Mutating a nanobody against a RelE/ParE family toxin

Target, a type II toxin-antitoxin RelE/ParE family toxin from Aquidulcibacter (possibly one domain of it): MKLSWTHQAFGDREAILDHIARDNAIAAVETDDLIVAAVENLLVFPMMGRLGRVAGTRELVVAKSDYIVAYRLADQHQEVVILCVIHGAQQWPEMME

Starting nanobody: QVQLQESGGGLVQAGGSLRLSCAASGRTSSILAMGWFRQAPGKEREFVAAVEWDDGYTYNADSVKGRFTISRDNAKNTVSLQMNSLKPEDTAVYYCAAWAGYGYNEDGVDYWGQGTQVTVSS

Computed backbone of the complex, before any changes:
Amino acid sequence: MKLSWTHQAFGDREAILDHIARDNAIAAVETDDLIVAAVENLLVFPMMGRLGRVAGTRELVVAKSDYIVAYRLADQHQEVVILCVIHGAQQWPEMME
Amino acid sequence: QVQLQESGGGLVQAGGSLRLSCAASGRTSSILAMGWFRQAPGKEREFVAAVEWDDGYTYNADSVKGRFTISRDNAKNTVSLQMNSLKPEDTAVYYCAAWAGYGYNEDGVDYWGQGTQVTVSS
């Protein structure tokens, strides 16, 4: 099982870290740890994410946080590609177009 | 709506084997994968194994790799877990799980069974 992060996904992690760290550096690190842990669960079973709003993508809720990881499966499910990390305030069953 | 019913749990001595089964009923055409979690007393529920419904590809937690084998029967909407070389630390309630792609939780599971007890004695 191969794991890849897009440039956008790395940028999202950095932006999240920087945003939270303005007020609480410990919380920023803890949140990034939760994102990484959720992503590592996809290496155990890559279908844990729900079907994403964009066809061909999936979305995994990051436990104990307000974040969602968007990803896709490639190479006959032997590769997980992390596309972006988004804030769950944009939670949206109705935003699936 | 999907209902999941486990069977096959029980008491077994260390080194022994058990086979769990889980039958799905209801709107089963939405199922993308089925599998098993387990929860020992005082511990968090953990992933054990899963099988993709269309492709048959299987996944196993490291703790059970080489000892447990998951299999499916699409015609009967059934998943089974063959558990060999059982150890006391495998003692837990085993829950059947189904993924349909709509889960809002960290496990992504859409449907849970009621659980079946597996007890491995020394």
């Amino acid at each position: 099982m191969k794991l890849s992060w897009t440039h956008q996904a790395f940028g999202d992690r950095e932006a999240i870290l920087d945003h939270i760290a303005r007020d609480n550096a410990i919380a920023a690190v803890e949140t990034d740890d939760l994102i990484v842990a959720a992503v590592e669960n996809l290496l155990v079973f890559p279908m844990m994410g729900r079907l994403g709003r964009v066809a061909g993508t999936r979305e995994l809720v990051v436990a104990k946080s307000d974040y969602i990881v968007a990803y896709r499966l490639a190479d006959q499910h032997q590769e997980v590609v992390i596309l972006c990390v988004i804030h769950g305030a944009q939670q949206w069953p109705e935003m699936m177009e | 709506q999907v209902q999941l019913q486990e069977s096959g749990g029980g008491l077994v001595q260390a080194g022994g084997s058990l086979r769990l089964s889980c039958a799905a009923s209801g709107r089963t055409s939405s199922i993308l994968a089925m599998g098993w979690f387990r929860q020992a007393p005082g511990k968090e529920r953990e992933f054990v194994a899963a099988v993709e419904w269309d492709d048959g590809y299987t996944y196993n937690a490291d703790s059970v790799k080489g000892r447990f084998t998951i299999s499916r029967d699409n015609a009967k909407n059934t998943v089974s877990l063959q558990m060999n070389s059982l150890k006391p630390e495998d003692t837990a309630v085993y829950y059947c799980a189904a993924w349909a792609g709509y889960g809002y939780n960290e496990d992504g599971v859409d449907y849970w069974g009621q659980g079946t007890q597996v007890t491995v004695s020394s």

The site is mostly loops, centered on target residues Val44 to Leu51, with Ala63, His77 and Gln78 around them. The nanobody covers it with all three CDRs and framework residue Phe47. Numbering runs sequentially along each chain and follows no antibody scheme. Every structure and effect here is computed, and none has been confirmed by experiment.

Mutations are always in the binder, and each variant is compared with the parent sequence, meaning the best design so far.

1. Gly101Phe changes a CDR3 glycine that makes a backbone-to-backbone hydrogen bond with target Leu51. Predicted binding suffers badly, and the model finds no reliable docking arrangement. Backbone pairing needs a close approach, so there is probably no room for a ring.

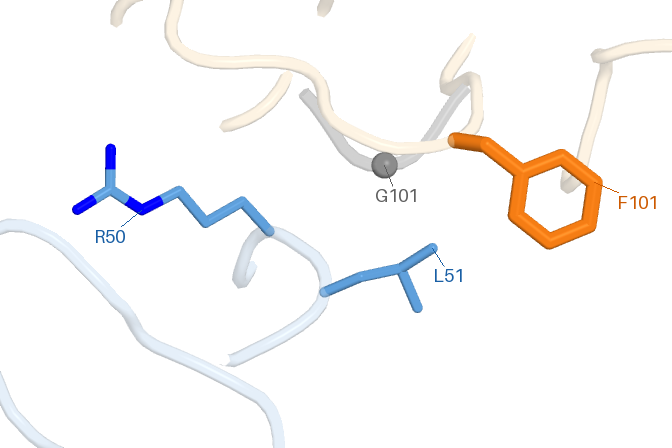
Gly101Phe overlaid on the parent's pose near target Arg50 and Leu51, with the old side chain gray, the new one orange and target residues blue. Only one of the repeated predictions is pictured each time, with dashes for its possible hydrogen bonds; only those that persist from model to model count as bonds in the text.

2. Gly103Thr replaces a CDR3 glycine that only grazes target Arg50. The predicted affinity falls steeply, and the binder's placement becomes uncertain. Glycine allows backbone angles that beta-branched threonine resists, so this residue may matter for loop shape.

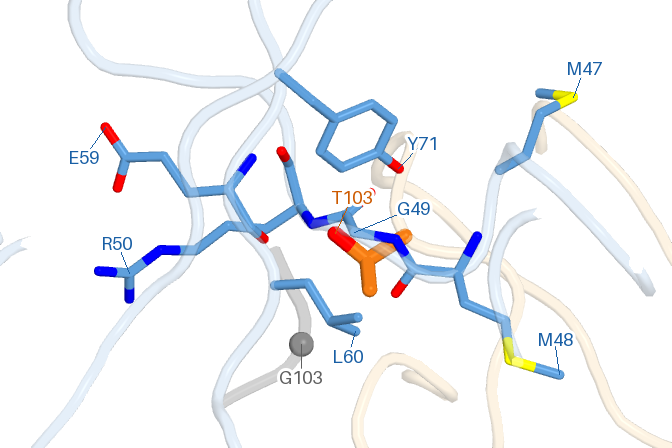
Gly103Thr overlaid on the parent's pose, near target Met47 to Arg50, Glu59 and Leu60.

3. Gly108Thr alters another CDR3 glycine, in slight contact with target Met48. The complex is predicted to form far less readily, with no dependable pose. A side chain here may crowd the target loop or distort CDR3.

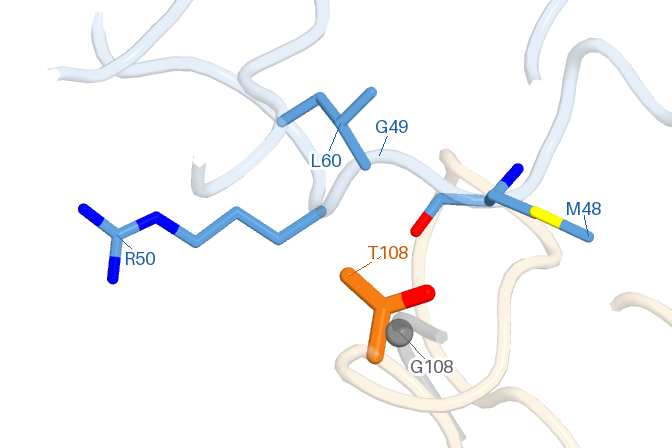
Gly108Thr overlaid on the parent's pose, near target Met48, Gly49, Arg50 and Leu60.

4. Leu32Val and Tyr59Val shrink a CDR1 leucine resting on target Met47 and a CDR2 tyrosine lying against target Phe45 and Pro46. The result is a large loss in predicted affinity, with no trustworthy pose. Both mutations remove packing surface, a plausible cause, but their shares can't be separated.

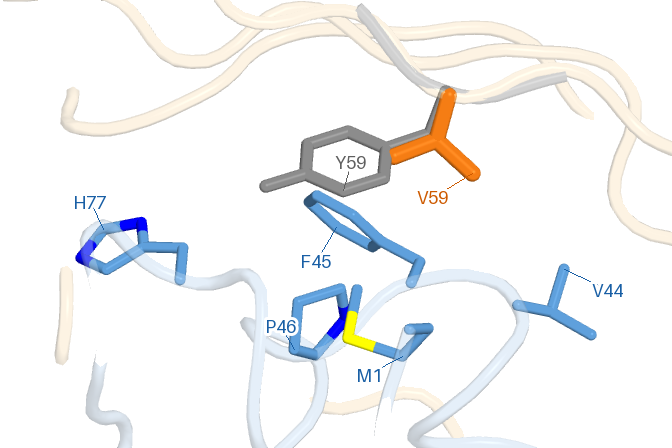
Tyr59Val overlaid on the parent's pose, near target Val44, Phe45 and Pro46.

5. Gly101Val and Asp107Tyr change the glycine paired with target Leu51 and a CDR3 aspartate that brushes target Met48. Modelled binding suffers severely, and the docking is unresolved. Variant 1 makes Gly101Val the natural suspect, so this says little about tyrosine at 107.

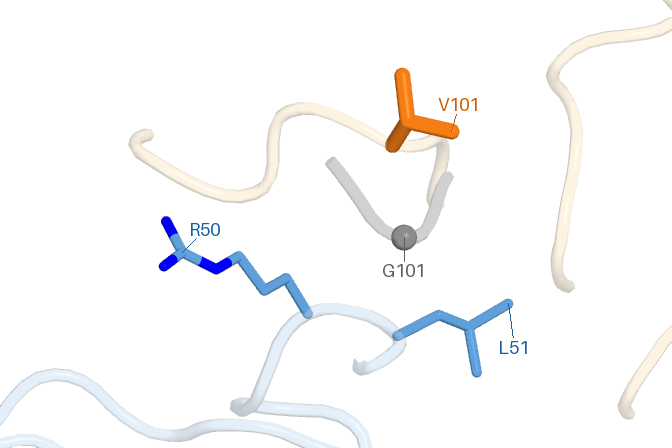
Gly101Val, with target Arg50 and Leu51.

6. Tyr102Asp and Asp107Thr change CDR3 residues at the fringes of target Arg50 and Met48, respectively. The predicted affinity rises, and this becomes the parent sequence. Both new residues remain marginal contacts, but binder Tyr104 now also leans on target Val61. The loop may be settling better, or Asp102 may suit the positive charge of Arg50, although no salt bridge appears. Neither mutation can take sole credit.

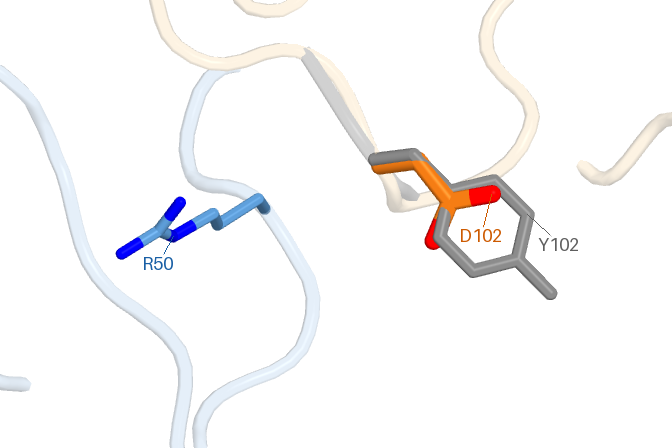
Tyr102Asp, with target Arg50.

7. Tyr59Glu and Gly101Trp replace the ring against target Phe45 and Pro46 and the glycine bonded to target Leu51. The modelled complex forms much less readily and has no credible pose. Either could be responsible, since one brings a charge to a nonpolar patch and the other brings great bulk to a close backbone contact.

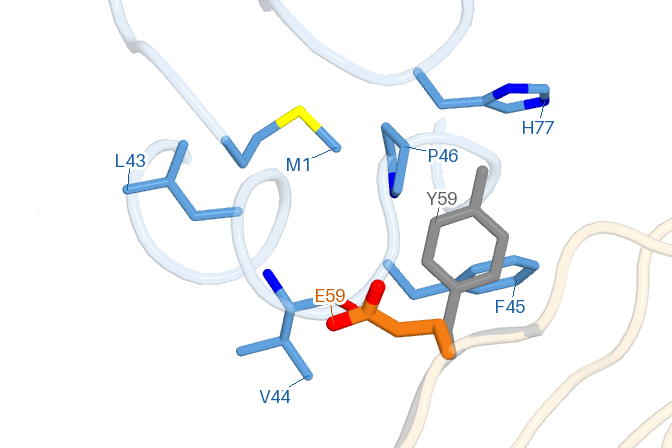
Tyr59Glu overlaid on the parent's pose, near target Val44, Phe45 and Pro46.

8. Trp99Phe shrinks the CDR3 ring lying on target Phe45, while Asp102Tyr restores the original residue at the edge of target Arg50. This gives a clear loss in predicted affinity, so the parent sequence stays. Phe99 still meets Phe45, and Tyr102 remains peripheral. A smaller ring or the missing negative charge could account for it, but the contacts don't say which.

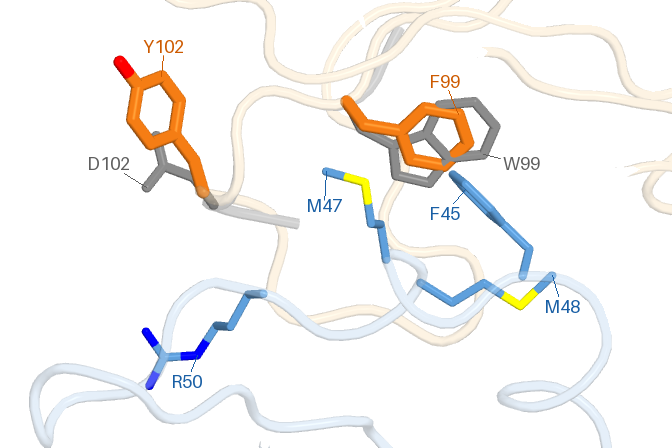
Trp99Phe and Asp102Tyr, with target Phe45, Met47, Met48 and Arg50.

9. Tyr104Val and Gly108Val are both in CDR3. In the current parent sequence, Tyr104 lies across target Arg50, Val61 and Ile68, and Gly108 makes a backbone hydrogen bond with target Met48. Predicted binding suffers heavily, with no reliable placement. Valine is shaped like the threonine of variant 3, so Gly108Val may be enough, though Val104 also has less reach than tyrosine.

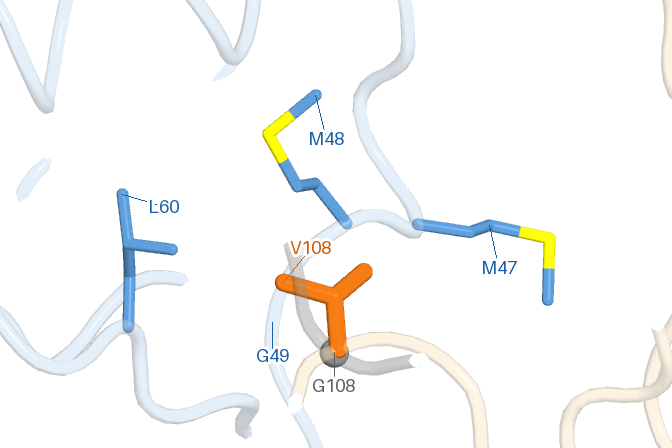
Gly108Val, with target Met47, Met48, Gly49 and Leu60.

10. Leu32Ile and Tyr104Glu change the leucine now resting on target Leu51 and the tyrosine spanning target Arg50, Val61 and Ile68. The computed affinity falls sharply. Glu104 lies along Arg50 and forms a salt bridge with it, but gives up Val61 and Ile68. Ile32 moves to target Met47, which binder Ala33 leaves, and binder Asp55 and Tyr57 lose target His77. The new ion pair apparently can't offset these scattered losses, whichever mutation causes them.

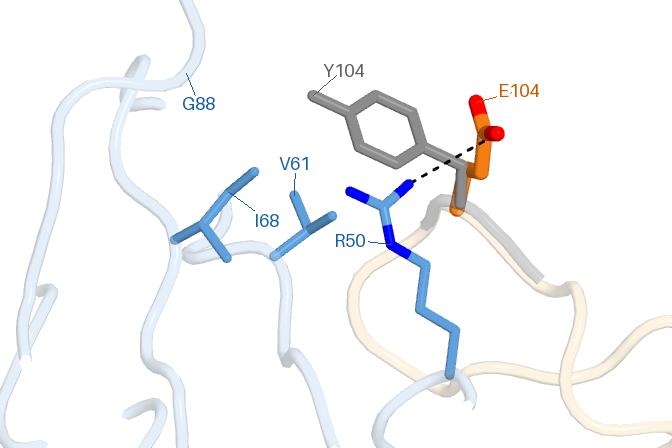
Tyr104Glu, with target Arg50, Val61 and Ile68.

11. Glu52Asp shortens a CDR2 residue that lies against target Met47 and His77 and hydrogen bonds to the histidine, while Gly101Ser changes the partner of target Leu51. The complex is expected to form far less readily, and no convincing pose emerges. Aspartate may fall short of His77, or even serine may be too much at 101.

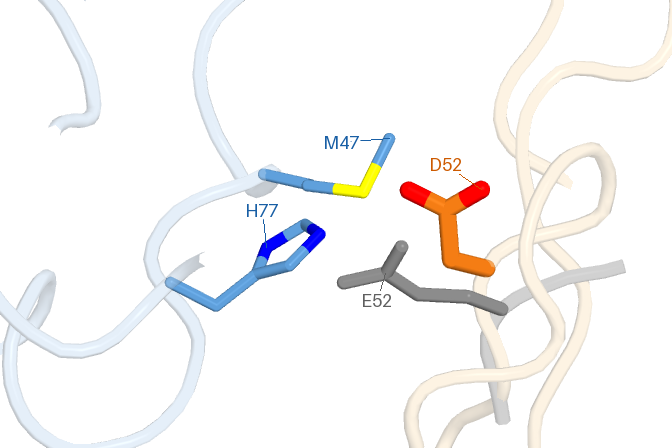
Glu52Asp, with target Met47 and His77.

12. Thr107Ser removes a methyl group from a residue that just reaches target Met48. The prediction is a large loss in affinity. Ser107 keeps the same faint contact, so the contacts don't explain it. Perhaps nonpolar bulk here helps support the loop.

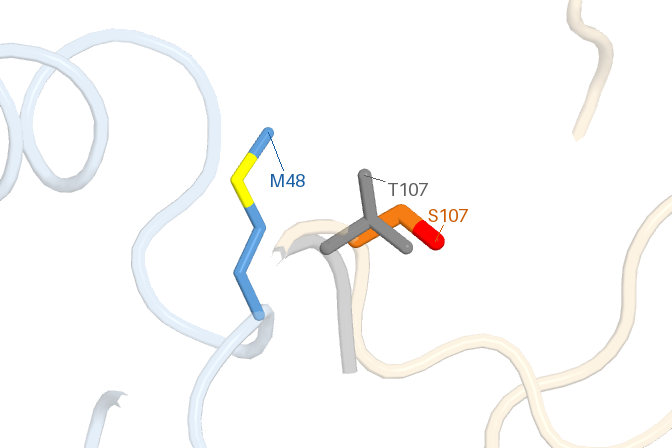
Thr107Ser, with target Met48.

13. Tyr57Gln replaces a CDR2 ring that now sits against target His77. Predicted binding improves, and the mutation joins the parent sequence. Gln57 only brushes target Gln78, and binder Asp55 loses its hydrogen bond to His77, but framework Glu44 of the binder gains a salt bridge with target Lys64. Removing the ring may let the nanobody shift into a better overall fit.

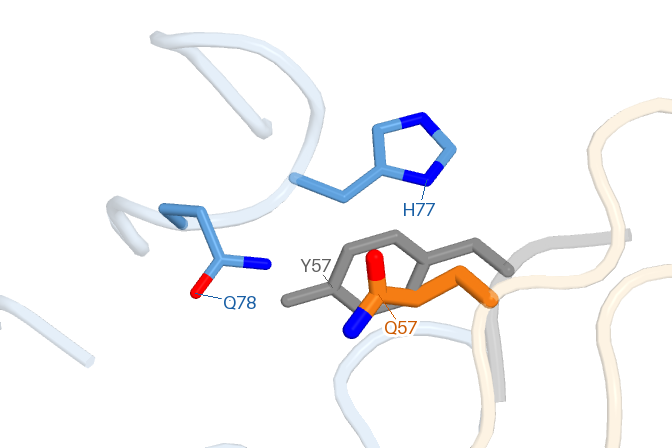
Tyr57Gln, with target His77 and Gln78.

14. Thr107Arg puts a long, positive side chain in place of the threonine at the edge of target Met48. The predicted affinity drops a long way. Arg107 finds no consistent partner, and binder Tyr104 comes away from target Val61 and Ile68. That suggests the residue at 107 influences how the rest of CDR3 sits.

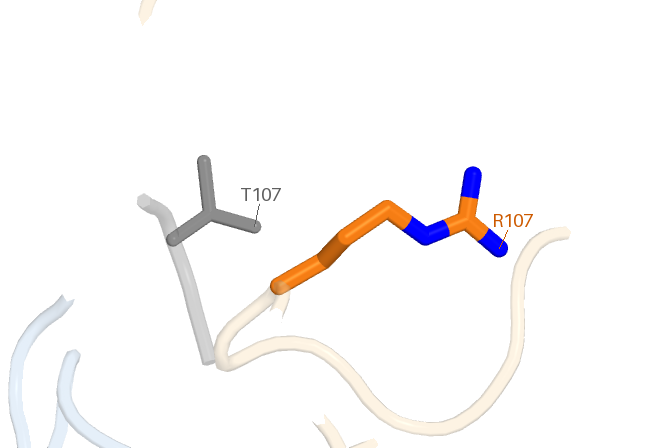
Thr107Arg, with the parent laid onto the variant's pose and no target residue close enough to draw.

15. Leu32Phe and Gly103Met enlarge a leucine now only skimming target Met47, Leu51 and Arg58, and the glycine beside target Arg50. The modelled complex forms much less readily. Phe32 settles against Met47, Met103 stays peripheral, and binder Tyr104 gains a hydrogen bond to target Glu59. However, binder Gly101 loses its backbone bond to Leu51, and binder Glu52 loses its packing against target His77. The added bulk probably displaces these established contacts.

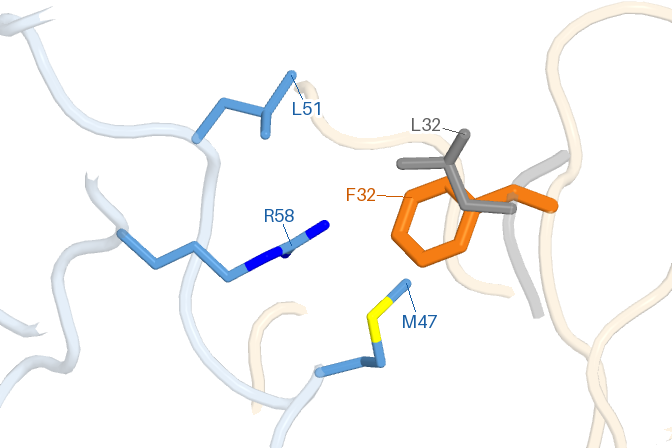
Leu32Phe, with target Met47, Leu51 and Arg58.

16. Tyr104Val and Gly108Tyr replace the ring over target Arg50, Val61 and Ile68 and the glycine bonded to target Met48. There is a major loss in computed affinity, and the pose is uncertain. This fits a need for glycine at 108, though again Val104 may contribute.

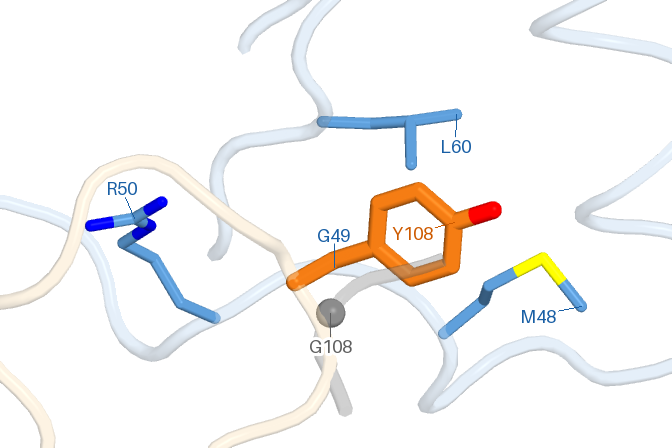
Gly108Tyr, with target Met48, Gly49, Arg50 and Leu60.

17. Tyr104Gln and Thr107Phe change that same tyrosine and the threonine bordering target Met48. Predicted binding improves, and both are carried into the parent sequence. Gln104 lies along target Arg50 and hydrogen bonds to it, while giving up target Val61 and Ile68. Phe107 only grazes Met48, but binder Trp99 now presses against that methionine, and binder Gly108 loses its backbone bond to it. A polar partner for the arginine and better nonpolar cover for the methionine plausibly outweigh the losses.

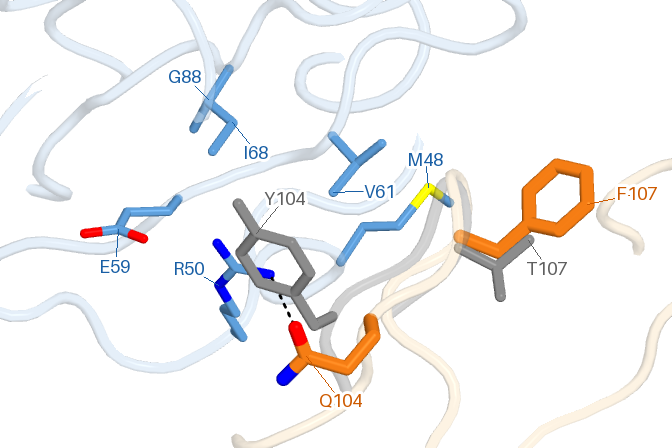
Tyr104Gln and Thr107Phe, with target Met48, Arg50, Val61 and Ile68.

18. Glu106Phe replaces a CDR3 glutamate resting against target Ala63. The expected affinity falls steeply. Phe106 still meets Ala63, and binder Leu32 and Ala33 gain packing with target Leu51 and Met47, respectively. But binder Glu44 loses its salt bridge to target Lys64, and binder Trp99 leaves target Met48. The ring may tilt the nanobody toward CDR1 at the expense of more valuable contacts.

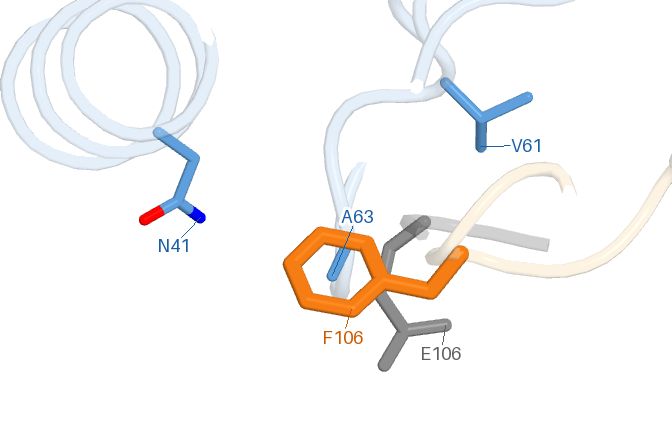
Glu106Phe, with target Asn41, Val61 and Ala63.

19. Phe107Asp returns the starting residue to the position that skims target Met48. The complex is predicted to form far less readily. Asp107 makes the same light contact, but binder Trp99 no longer packs against Met48. This single mutation suggests that Phe107 works indirectly, helping to hold the tryptophan against the methionine.

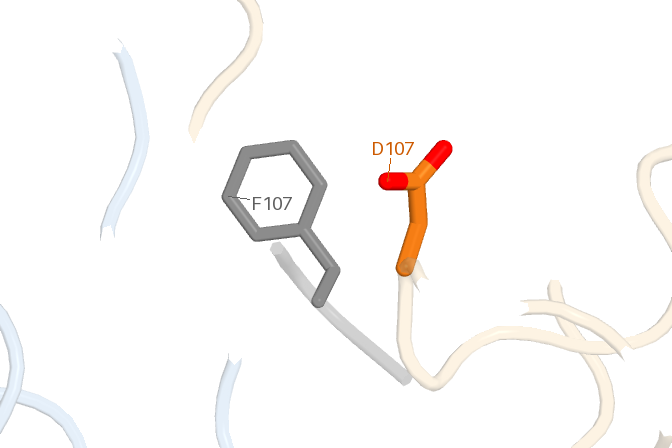
Phe107Asp, with the parent laid onto the variant's pose and no target residue close enough to draw.

The best design overall is variant 17, which differs from the start by Tyr57Gln, Tyr102Asp, Tyr104Gln and Asp107Phe. Its predicted binding is far better than that of the starting nanobody, and its interface is modelled with confidence.

Final sequence: QVQLQESGGGLVQAGGSLRLSCAASGRTSSILAMGWFRQAPGKEREFVAAVEWDDGQTYNADSVKGRFTISRDNAKNTVSLQMNSLKPEDTAVYYCAAWAGDGQNEFGVDYWGQGTQVTVSS

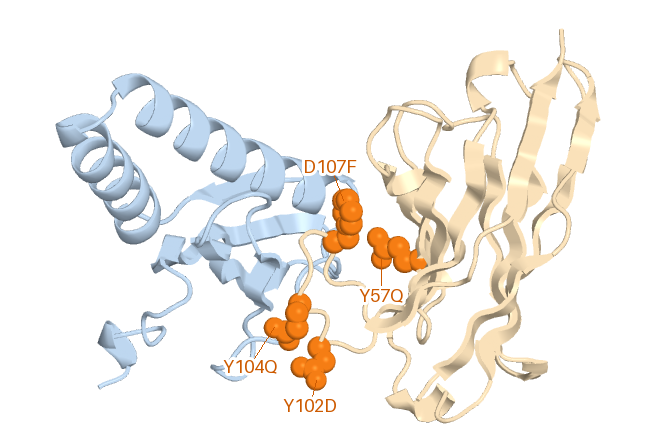
The final complex, with the target pale blue, the binder pale orange and the side chains that differ from the start as orange spheres.

For this target, the predictions favor aromatic cover over the nonpolar stretch from Val44 to Met48. Binder Phe47, Tyr59 and Trp99 provide it, with Ala50 also against target Phe45. Around that core they favor polar partners: binder Glu52 for target His77, Gln104 for target Arg50, and Glu44 for target Lys64. Glutamine is preferred to tyrosine at binder position 57, and glutamate to phenylalanine at 106. Asp102 belongs to the favored combination, though it is never tested alone.

In CDR3, the predictions favor glycine at 101, where the backbone pairs with target Leu51, and at 103 and 108. They also favor an uncharged residue with nonpolar bulk at 107, despite its slight direct contact. The things to avoid are side chains at those glycines, serine or a charge at 107, and mutations that win a local contact while disturbing the rest of the interface.